Client: How does an antibody grip a surface that mixes charged side chains, hydrophobic patches and an exposed loop backbone? That is the problem at this site on a phage tail assembly protein from Bacillota.

The target is: MNAHIADPNVLDARKPEDAPAADPNTEDQEDLILRFKKPYSFEGETYTEVDLSGLEDLSAADLCKVGKMVKKIDGVDPIAEMSLPYAIFMAARVTGKPLEFFQQLPAREAIKLKNLVAGFLYGGDGEE

The starting antibody Fv is: VH: QVQLVQSGAEVKKPGASVKVSCKASGYTFTSYYMHWVRQAPGQGLEWVGWIHRRTDFTFYAQKFRGRVTMTRDTSISTAYMELSRLRSDDTAVYYCARNSRPSASPGDGFDPWGRGTLVTVSS VL: QAVLTQPPSVSGAPGQRVTISCTGSSSDDGLDEDVHWYQQLPGTAPKLLIYEDNKRPSGVPDRFSGSKSGTSASLAITGLQAEDEADYYCQSWFLIENVIVFGGGTQLTVL

Computed backbone of the complex, before any changes:
């Protein structure tokens, strides 16, 4: 059963009286949560999701640093920002979780991570 | 103005536990990582660990794993560090310190710092 | 192992220039992440002095400057004044090891 994501209602639930703490950017940002199909176990803890909302607070300098780290490991970088290694370093950076957390994800979840990060970087060109 | 106000000095016997508090004000508490750093008398700064800005996920320096627990109560904007099985070499000033900008990473600079809480462990 | 090495002490006369080095433990891993510097006056909490290698927070005089090259970072203090007598710490994050590291600290004496 899919967890009912709070996002769909939050965009529409902004009633005047109910929105004293409502943040206009909260609803648009709910897609920055990586939700696992099956619980993920890492170092004795179990996770159902990872919150990547910290991506919104990265600077251009942060992106450049991640790119440098990927280049040191991979050596090939035609479009680093769309690569799985780039997404792994980005996720570690914004969550503070060890790289191994993301490196050990099941393949399907790792691809979802890559697409989420790449989608954030390129899908947010302001056309919506 | 951004402030971190820490609990008062503690004197403990070896084997006891101590819980230090750090009350934040002047900013959105859940947007920033909180770190704990200690300093033994006459010694340098030693990082203890951090607690994630939005979740209760924590990460501790290896030296402290198994003895330290960092928690927070977001309803009162307060972070806590508890250190158990105290030894005399745990005598130090314990600081809370916030990352200088929201949520970008735990690797940002620390600003501001609390004034520190002296924990003395003696027989 | 993730270590930042600083000289234990440096000294200078008023008006002089001093530098404090901060060197990462591995030439390959050293200081890819930003280096931050802190000033700690006697009996006080550390204060952010330089962030992101070379940036000054508001209120820090421009006679304090930071730089980074390769595996080494440097804090420079020009026009040395008596109130600069303090302990100075560098700090960085070693992302691959996932640890925050402070240098051992440098005691600056103003002669």
């Amino acid at each position: 059963m899919n967890a009912h994501i709070a996002d769909p209602n939050v965009l529409d639930a902004r009633k005047p009286e109910d929105a004293p703490a409502a943040d206009p950017n909260t609803e648009d940002q709910e897609d920055l949560i990586l939700r696992f199909k099956k619980p993920y176990s890492f170092e004795g803890e179990t996770y159902t999701e990872v919150d990547l909302s910290g991506l919104e607070d990265l600077s251009a300098a942060d992106l450049c640093k991640v790119g440098k780290m990927v280049k040191k490991i991979d050596g090939v970088d035609p479009i680093a920002e769309m690569s799985l290694p780039y997404a792994i370093f980005m996720a570690a950076r914004v969550t503070g979780k060890p790289l191994e957390f993301f490196q050990q994800l099941p393949a399907r979840e790792a691809i979802k991570l890559k697409n989420l990060v790449a989608g954030f970087l390129y899908g947010g060109d302001g056309e919506e | 103005q951004v402030q971190l106000v820490q609990s008062g000095a503690e004197v403990k016997k070896p084997g006891a536990s101590v819980k230090v508090s750090c009350k934040a004000s002047g900013y959105t508490f859940t947007s920033y990582y909180m770190h704990w750093v200690r300093q033994a008398p006459g010694q340098g700064l030693e990082w203890v660990g951090w607690i994630h800005r939005r979740t209760d996920f924590t990460f501790y320096a290896q030296k402290f794993r198994g003895r330290v627990t960092m928690t927070r109560d977001t309803s009162i904007s307060t972070a806590y560090m508890e250190l158990s099985r105290l030894r005399s070499d745990d005598t130090a000033v314990y600081y809370c310190a916030r990352n200088s900008r929201p949520s970008a990473s735990p690797g940002d600079g620390f600003d501001p710092w609390g004034r520190g809480t002296l924990v003395t462990v003696s027989s | 192992q993730a270590v930042l090495t600083q000289p234990p002490s440096v000294s200078g006369a008023p008006g002089q220039r001093v530098t404090i080095s901060c060197t990462g433990s591995s030439s390959d891993d050293g200081l890819d992440e930003d280096v931050h510097w802190y000033q700690q006056l006697p009996g006080t909490a550390p204060k952010l002095l330089i962030y992101e290698d070379n940036k000054r927070p508001s209120g820090v005089p421009d006679r304090f400057s930071g730089s980074k090259s390769g595996t080494s970072a440097s804090l420079a203090i020009t026009g040395l004044q008596a109130e600069d007598e303090a302990d100075y710490y560098c700090q960085s994050w070693f992302l691959i090891e996932n640890v925050i590291v402070f240098g051992g600290g440098t005691q600056l004496t103003v002669l």

Consultant: We can compare mutants, although every structure and binding effect here is computed, not measured. Numbering is sequential along each chain. I label antibody residues heavy-chain or light-chain; all others belong to the target.

Client: Would threonine in place of light-chain Ile96 hurt binding?

Consultant: No, it is predicted to help greatly, and this mutant becomes the running best. Both side chains rest against Leu99 from CDR-L3, so the smaller one may let neighboring loops settle differently. Heavy-chain His52 gains a hydrogen bond to the Val94 backbone, and heavy-chain Phe57 and Ala104 gain packing, while heavy-chain Tyr33 and Pro106 give up contacts.

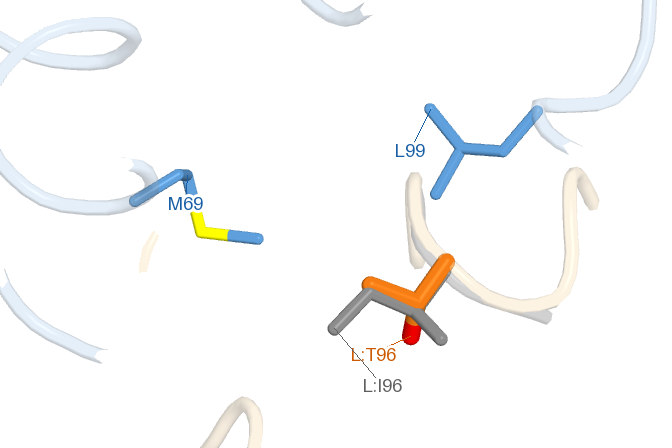
Threonine in place of light-chain Ile96 near Met69 and Leu99, with the old side chain gray, the new one orange and target residues blue. The close-ups each come from a single predicted structure, whose polar contacts are dashed; the text follows the consensus of the predictions, so the two can differ.

Client: True or false: glycine in place of light-chain Glu33 weakens binding.

Consultant: True, predicted binding is far weaker. The CDR-L1 glutamate forms a salt bridge with Arg93. Glycine has no side chain to offer, but the mutant cannot be placed reliably on the target, so its contacts are uncertain.

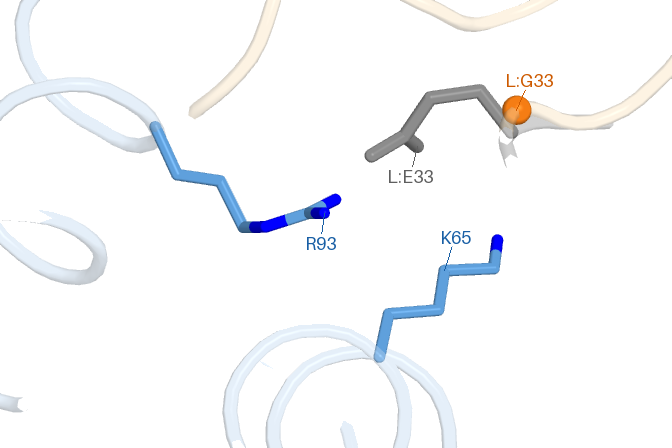
Glycine in place of light-chain Glu33, overlaid on the earlier design's pose beside Lys65 and Arg93.

Client: With tyrosine in place of heavy-chain Phe57, would you call the binder stronger or weaker?

Consultant: Stronger, by prediction, and the replacement is carried forward. Either ring lies against Gly96 and Lys97 from CDR-H2. The added hydroxyl may suit these polar surroundings, though the unchanged contacts don't explain the gain.

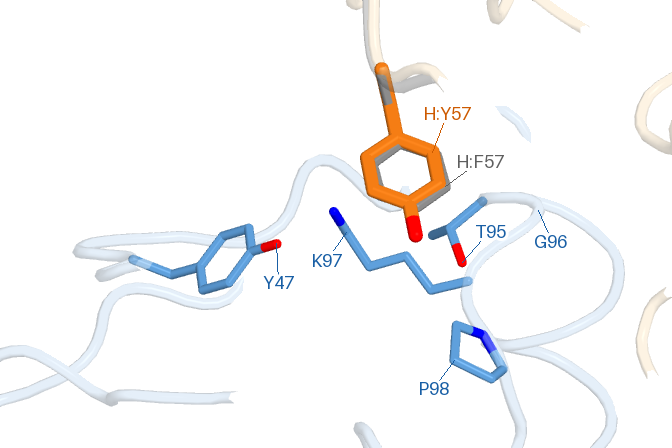
Tyrosine in place of heavy-chain Phe57, near Tyr47, Gly96 and Lys97.

Client: Which better describes phenylalanine in place of light-chain Thr96: stronger than the running best, or weaker?

Consultant: Far weaker in the model, so threonine stays. Threonine meets only Leu99, whereas the ring also reaches Met69, Ile73 and Phe89. Since isoleucine trails threonine too, I infer that hydrophobic bulk fits poorly here, even when it touches more of the target.

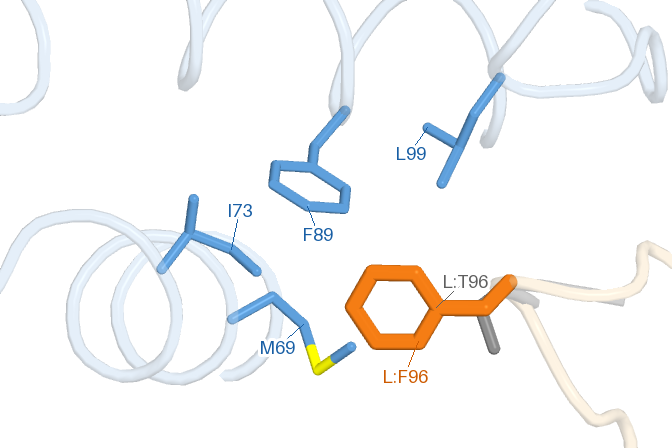
Phenylalanine in place of light-chain Thr96, among Met69, Ile73, Phe89 and Leu99.

Client: Does isoleucine in place of heavy-chain Phe29, with lysine in place of heavy-chain Arg54, sacrifice binding strength?

Consultant: No, predicted strength is preserved, though neither replacement is kept. Heavy-chain position 29, in CDR-H1, makes no lasting target contact either way. In CDR-H2, lysine retains arginine's hydrogen bond to Ser53 but loses its packing there and a salt bridge to Asp57, apparently at little cost.

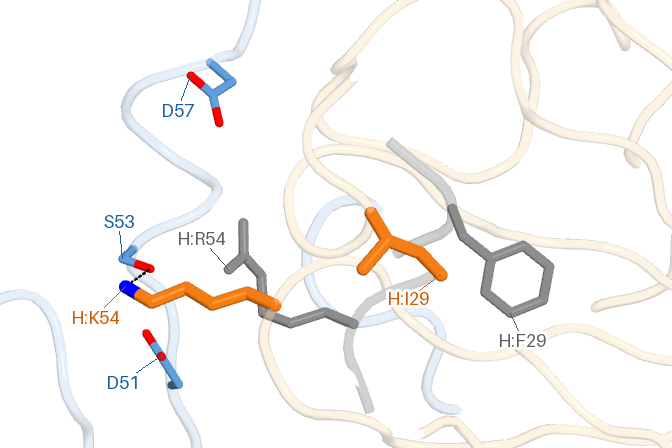
Isoleucine and lysine in place of heavy-chain Phe29 and Arg54, with Asp51, Ser53 and Asp57.

Client: Would proline in place of heavy-chain Ala104, plus isoleucine in place of light-chain Leu95, hurt binding?

Consultant: No, they are expected to help, and both join the running best. In CDR-H3, proline keeps alanine's contacts with Asp57, Leu58 and Val94 and adds Gly54. Neighboring heavy-chain Ser105 gains a hydrogen bond to the Arg93 backbone, perhaps because proline stiffens the loop. The isoleucine still meets Phe89, but light-chain positions 95 and 96 both leave Leu99. This mutant alone cannot apportion the credit.

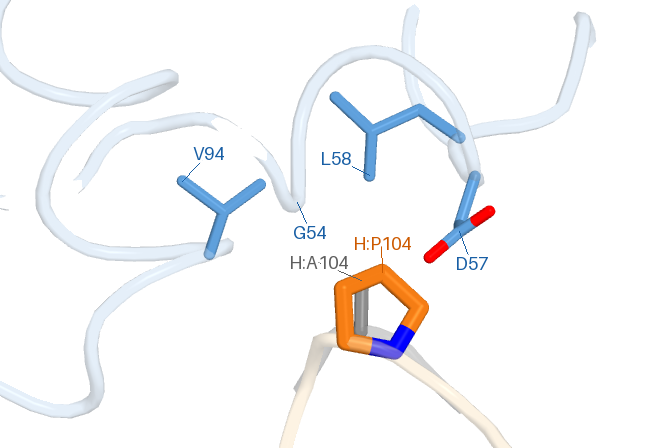
Proline in place of heavy-chain Ala104, beside Gly54, Asp57, Leu58 and Val94.

Client: True or false: tyrosine in place of heavy-chain Thr55 makes a weaker binder.

Consultant: True, it is predicted to be weaker. Threonine only grazes Asp51, while tyrosine leans on it and forms a hydrogen bond. However, heavy-chain His52 loses its bond to Val94, and heavy-chain Tyr57 leaves Gly96. The large ring may gain its contact by displacing the rest of CDR-H2.

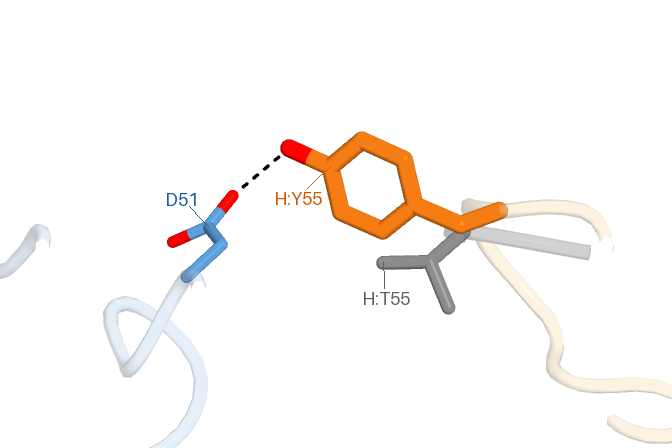
Tyrosine in place of heavy-chain Thr55, next to Asp51.

Client: With threonine in place of heavy-chain Ser31 and valine in place of light-chain Asn98, is the result stronger or weaker?

Consultant: Much weaker, as modelled. Neither residue at heavy-chain position 31 steadily engages the target. In CDR-L3, valine still touches Pro98 but lacks the amide that bonds asparagine to the Gly96 backbone. Heavy-chain His52 and Tyr57 also lose contacts. I suspect the valine, although the pairing leaves that open.

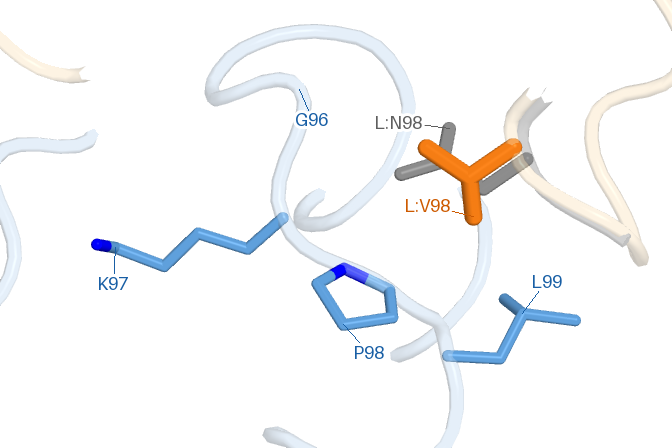
Valine in place of light-chain Asn98, beside Gly96, Lys97, Pro98 and Leu99.

Client: Which describes tyrosine in place of heavy-chain Arg54 with tryptophan in place of light-chain Asn98: stronger or weaker?

Consultant: Far weaker, by prediction. Tyrosine bonds to Ser53 and the Gly54 backbone but forfeits the salt bridge that arginine now makes with Asp51. Tryptophan keeps the Gly96 bond and spreads over Ala92 and Gly96 through Leu99, while CDR-H3 loses contacts with Gly54 and Arg93. Lost charge, added bulk or both could be responsible.

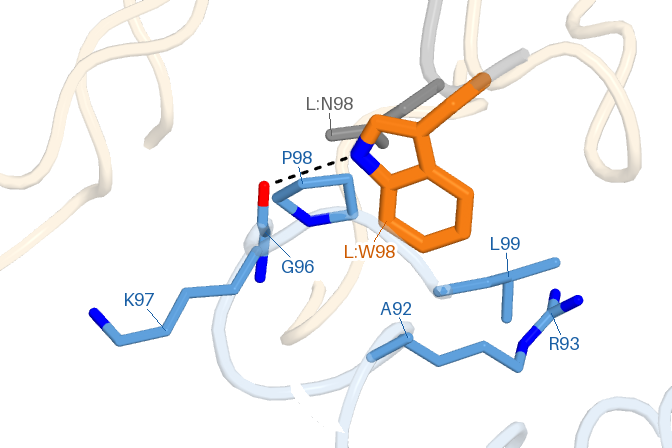
Tryptophan in place of light-chain Asn98, near Ala92, Arg93 and Gly96 through Leu99.

Client: Does proline in place of heavy-chain Tyr33 sacrifice strength?

Consultant: Yes, computed strength falls. This CDR-H1 tyrosine only brushes Val94, Thr95 and Gly96. Proline makes no consistent contact, and heavy-chain Pro104 loses Leu58. The tyrosine may support nearby loops, or proline may distort the backbone.

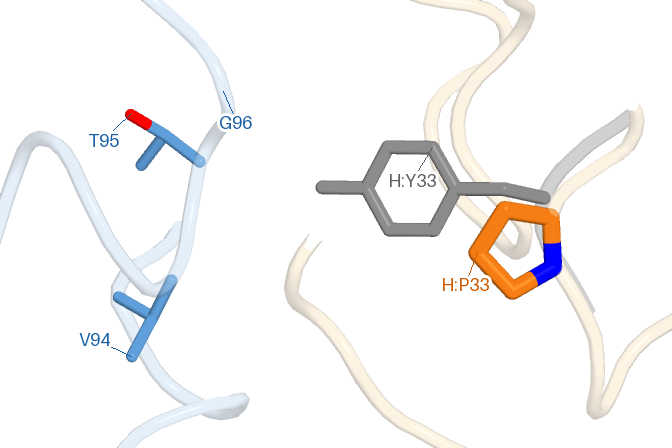
Proline in place of heavy-chain Tyr33, near Val94, Thr95 and Gly96.

Client: Would leucine in place of heavy-chain His52 hurt?

Consultant: Yes, it's predicted to hurt. Histidine bonds to the Val94 backbone and sits against Thr95. Leucine's side chain cannot form hydrogen bonds and scarcely reaches Thr95. Heavy-chain Tyr57 and Pro104 lose some packing too, suggesting that histidine helps seat both loops.

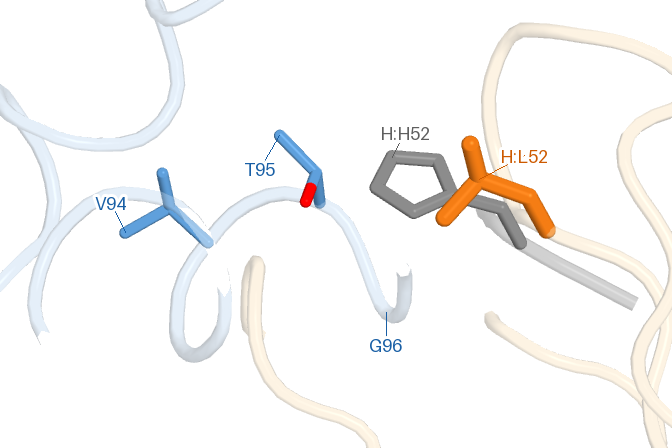
Leucine in place of heavy-chain His52, beside Val94, Thr95 and Gly96.

Client: True or false: tyrosine in place of heavy-chain Pro104 weakens binding.

Consultant: True, and the predicted loss is large. Tyrosine keeps proline's partners and adds a hydrogen bond to Asp62, but heavy-chain His52 and Ser105 lose their bonds to the target backbone. The ring is probably too large to allow that close approach.

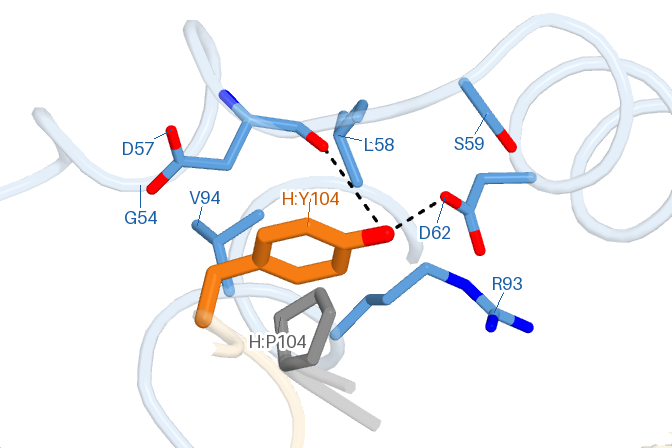
Tyrosine in place of heavy-chain Pro104, among Gly54, Asp57, Leu58, Asp62 and Val94.

Client: And with threonine in place of heavy-chain Pro104, stronger or weaker?

Consultant: Weaker in the model, though less drastically. Threonine holds Asp57 and Leu58 but loses Gly54 and Val94, and the heavy-chain Ser105 bond disappears again. Alanine, tyrosine and threonine all go without that bond, which suggests that proline's compact, rigid ring sets it up.

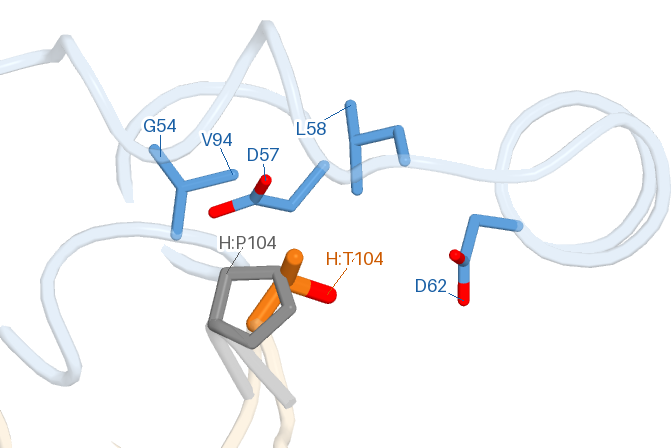
Threonine in place of heavy-chain Pro104, near Gly54, Asp57, Leu58 and Val94.

Client: Which describes lysine in place of heavy-chain Arg54 on its own: stronger or weaker?

Consultant: Neither; predicted binding is equivalent, and arginine stays. Both form a salt bridge with Asp51 and a hydrogen bond with Ser53, so either long, positive side chain seems to serve.

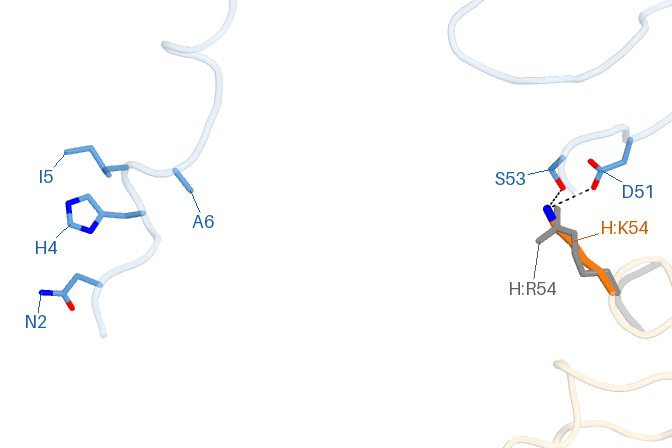
Lysine in place of heavy-chain Arg54, with Asp51, Ser53 and the target's N-terminal residues.

Client: Does that same lysine, combined with leucine in place of light-chain Ile95, sacrifice strength?

Consultant: No, strength is expected to hold, and the running best is unchanged. Lysine again keeps Asp51 and Ser53. Leucine retains Phe89 and regains Leu99, which light-chain Thr96 also touches again. Since this reversal matters so little, proline probably accounts for the earlier paired gain.

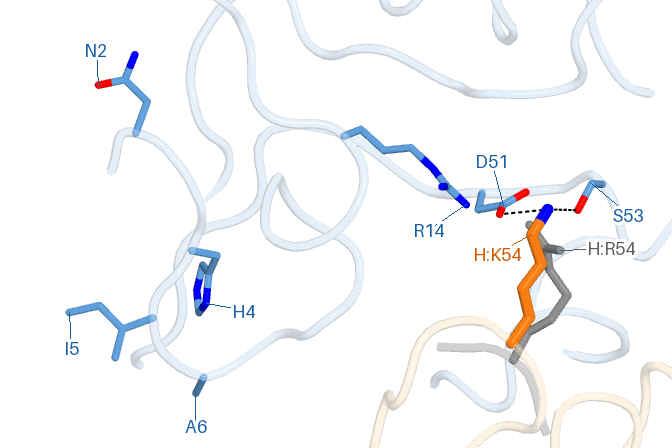
Lysine in place of heavy-chain Arg54 in the paired mutant, with Arg14, Asp51 and Ser53.

Client: Would glutamine in place of light-chain Glu33 hurt?

Consultant: Yes, predicted binding weakens. Glutamine has a similar shape but turns the Arg93 salt bridge into a hydrogen bond. Alongside the larger loss with glycine, this suggests that both reach and negative charge contribute.

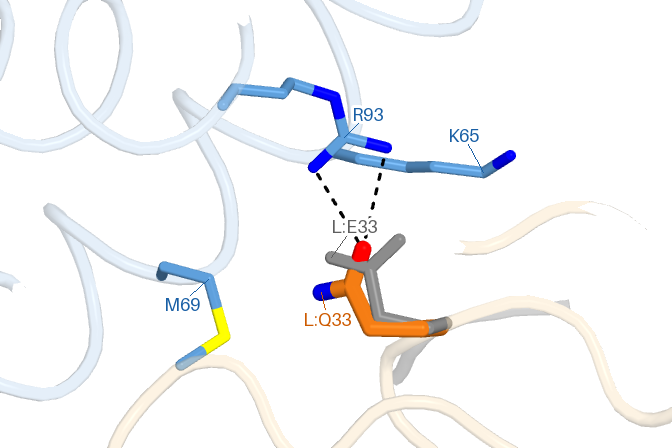
Glutamine in place of light-chain Glu33, near Lys65, Met69 and Arg93.

Client: Which design comes out best overall?

Consultant: The one carrying heavy-chain Tyr57 and Pro104 with light-chain Ile95 and Thr96. It is predicted to bind far better than the start, with a confidently modelled interface.

Its sequence is: VH: QVQLVQSGAEVKKPGASVKVSCKASGYTFTSYYMHWVRQAPGQGLEWVGWIHRRTDYTFYAQKFRGRVTMTRDTSISTAYMELSRLRSDDTAVYYCARNSRPSPSPGDGFDPWGRGTLVTVSS VL: QAVLTQPPSVSGAPGQRVTISCTGSSSDDGLDEDVHWYQQLPGTAPKLLIYEDNKRPSGVPDRFSGSKSGTSASLAITGLQAEDEADYYCQSWFITENVIVFGGGTQLTVL

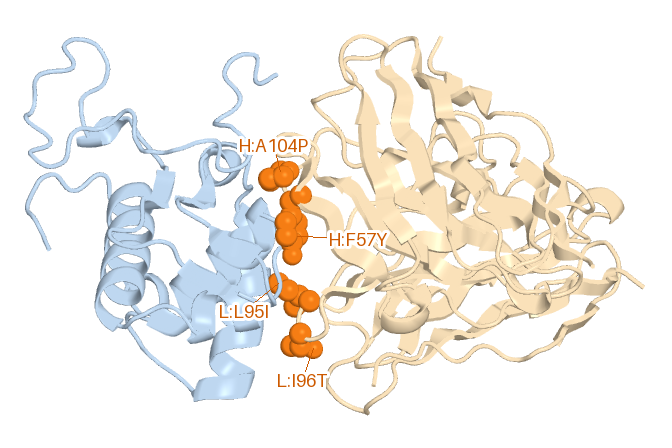
The final complex, with the target pale blue, the binder pale orange and side chains that differ from the start as orange spheres.

Client: So what does this target want from a binder?

Consultant: The predictions favor hydrogen bonds to its backbone at Arg93, Val94 and Gly96, supplied by heavy-chain Ser105, heavy-chain His52 and light-chain Asn98. Around these they favor matched charges: light-chain Glu33 facing Arg93, and arginine or lysine at heavy-chain 54 near Asp51.

For packing, they prefer proline at heavy-chain 104, tyrosine at heavy-chain 57 and 33, small threonine at light-chain 96, and either leucine or isoleucine at light-chain 95 against Phe89. They argue against removing those polar partners, and against large rings at heavy-chain 55 or 104 or light-chain 96, where extra contact comes with weaker predicted binding.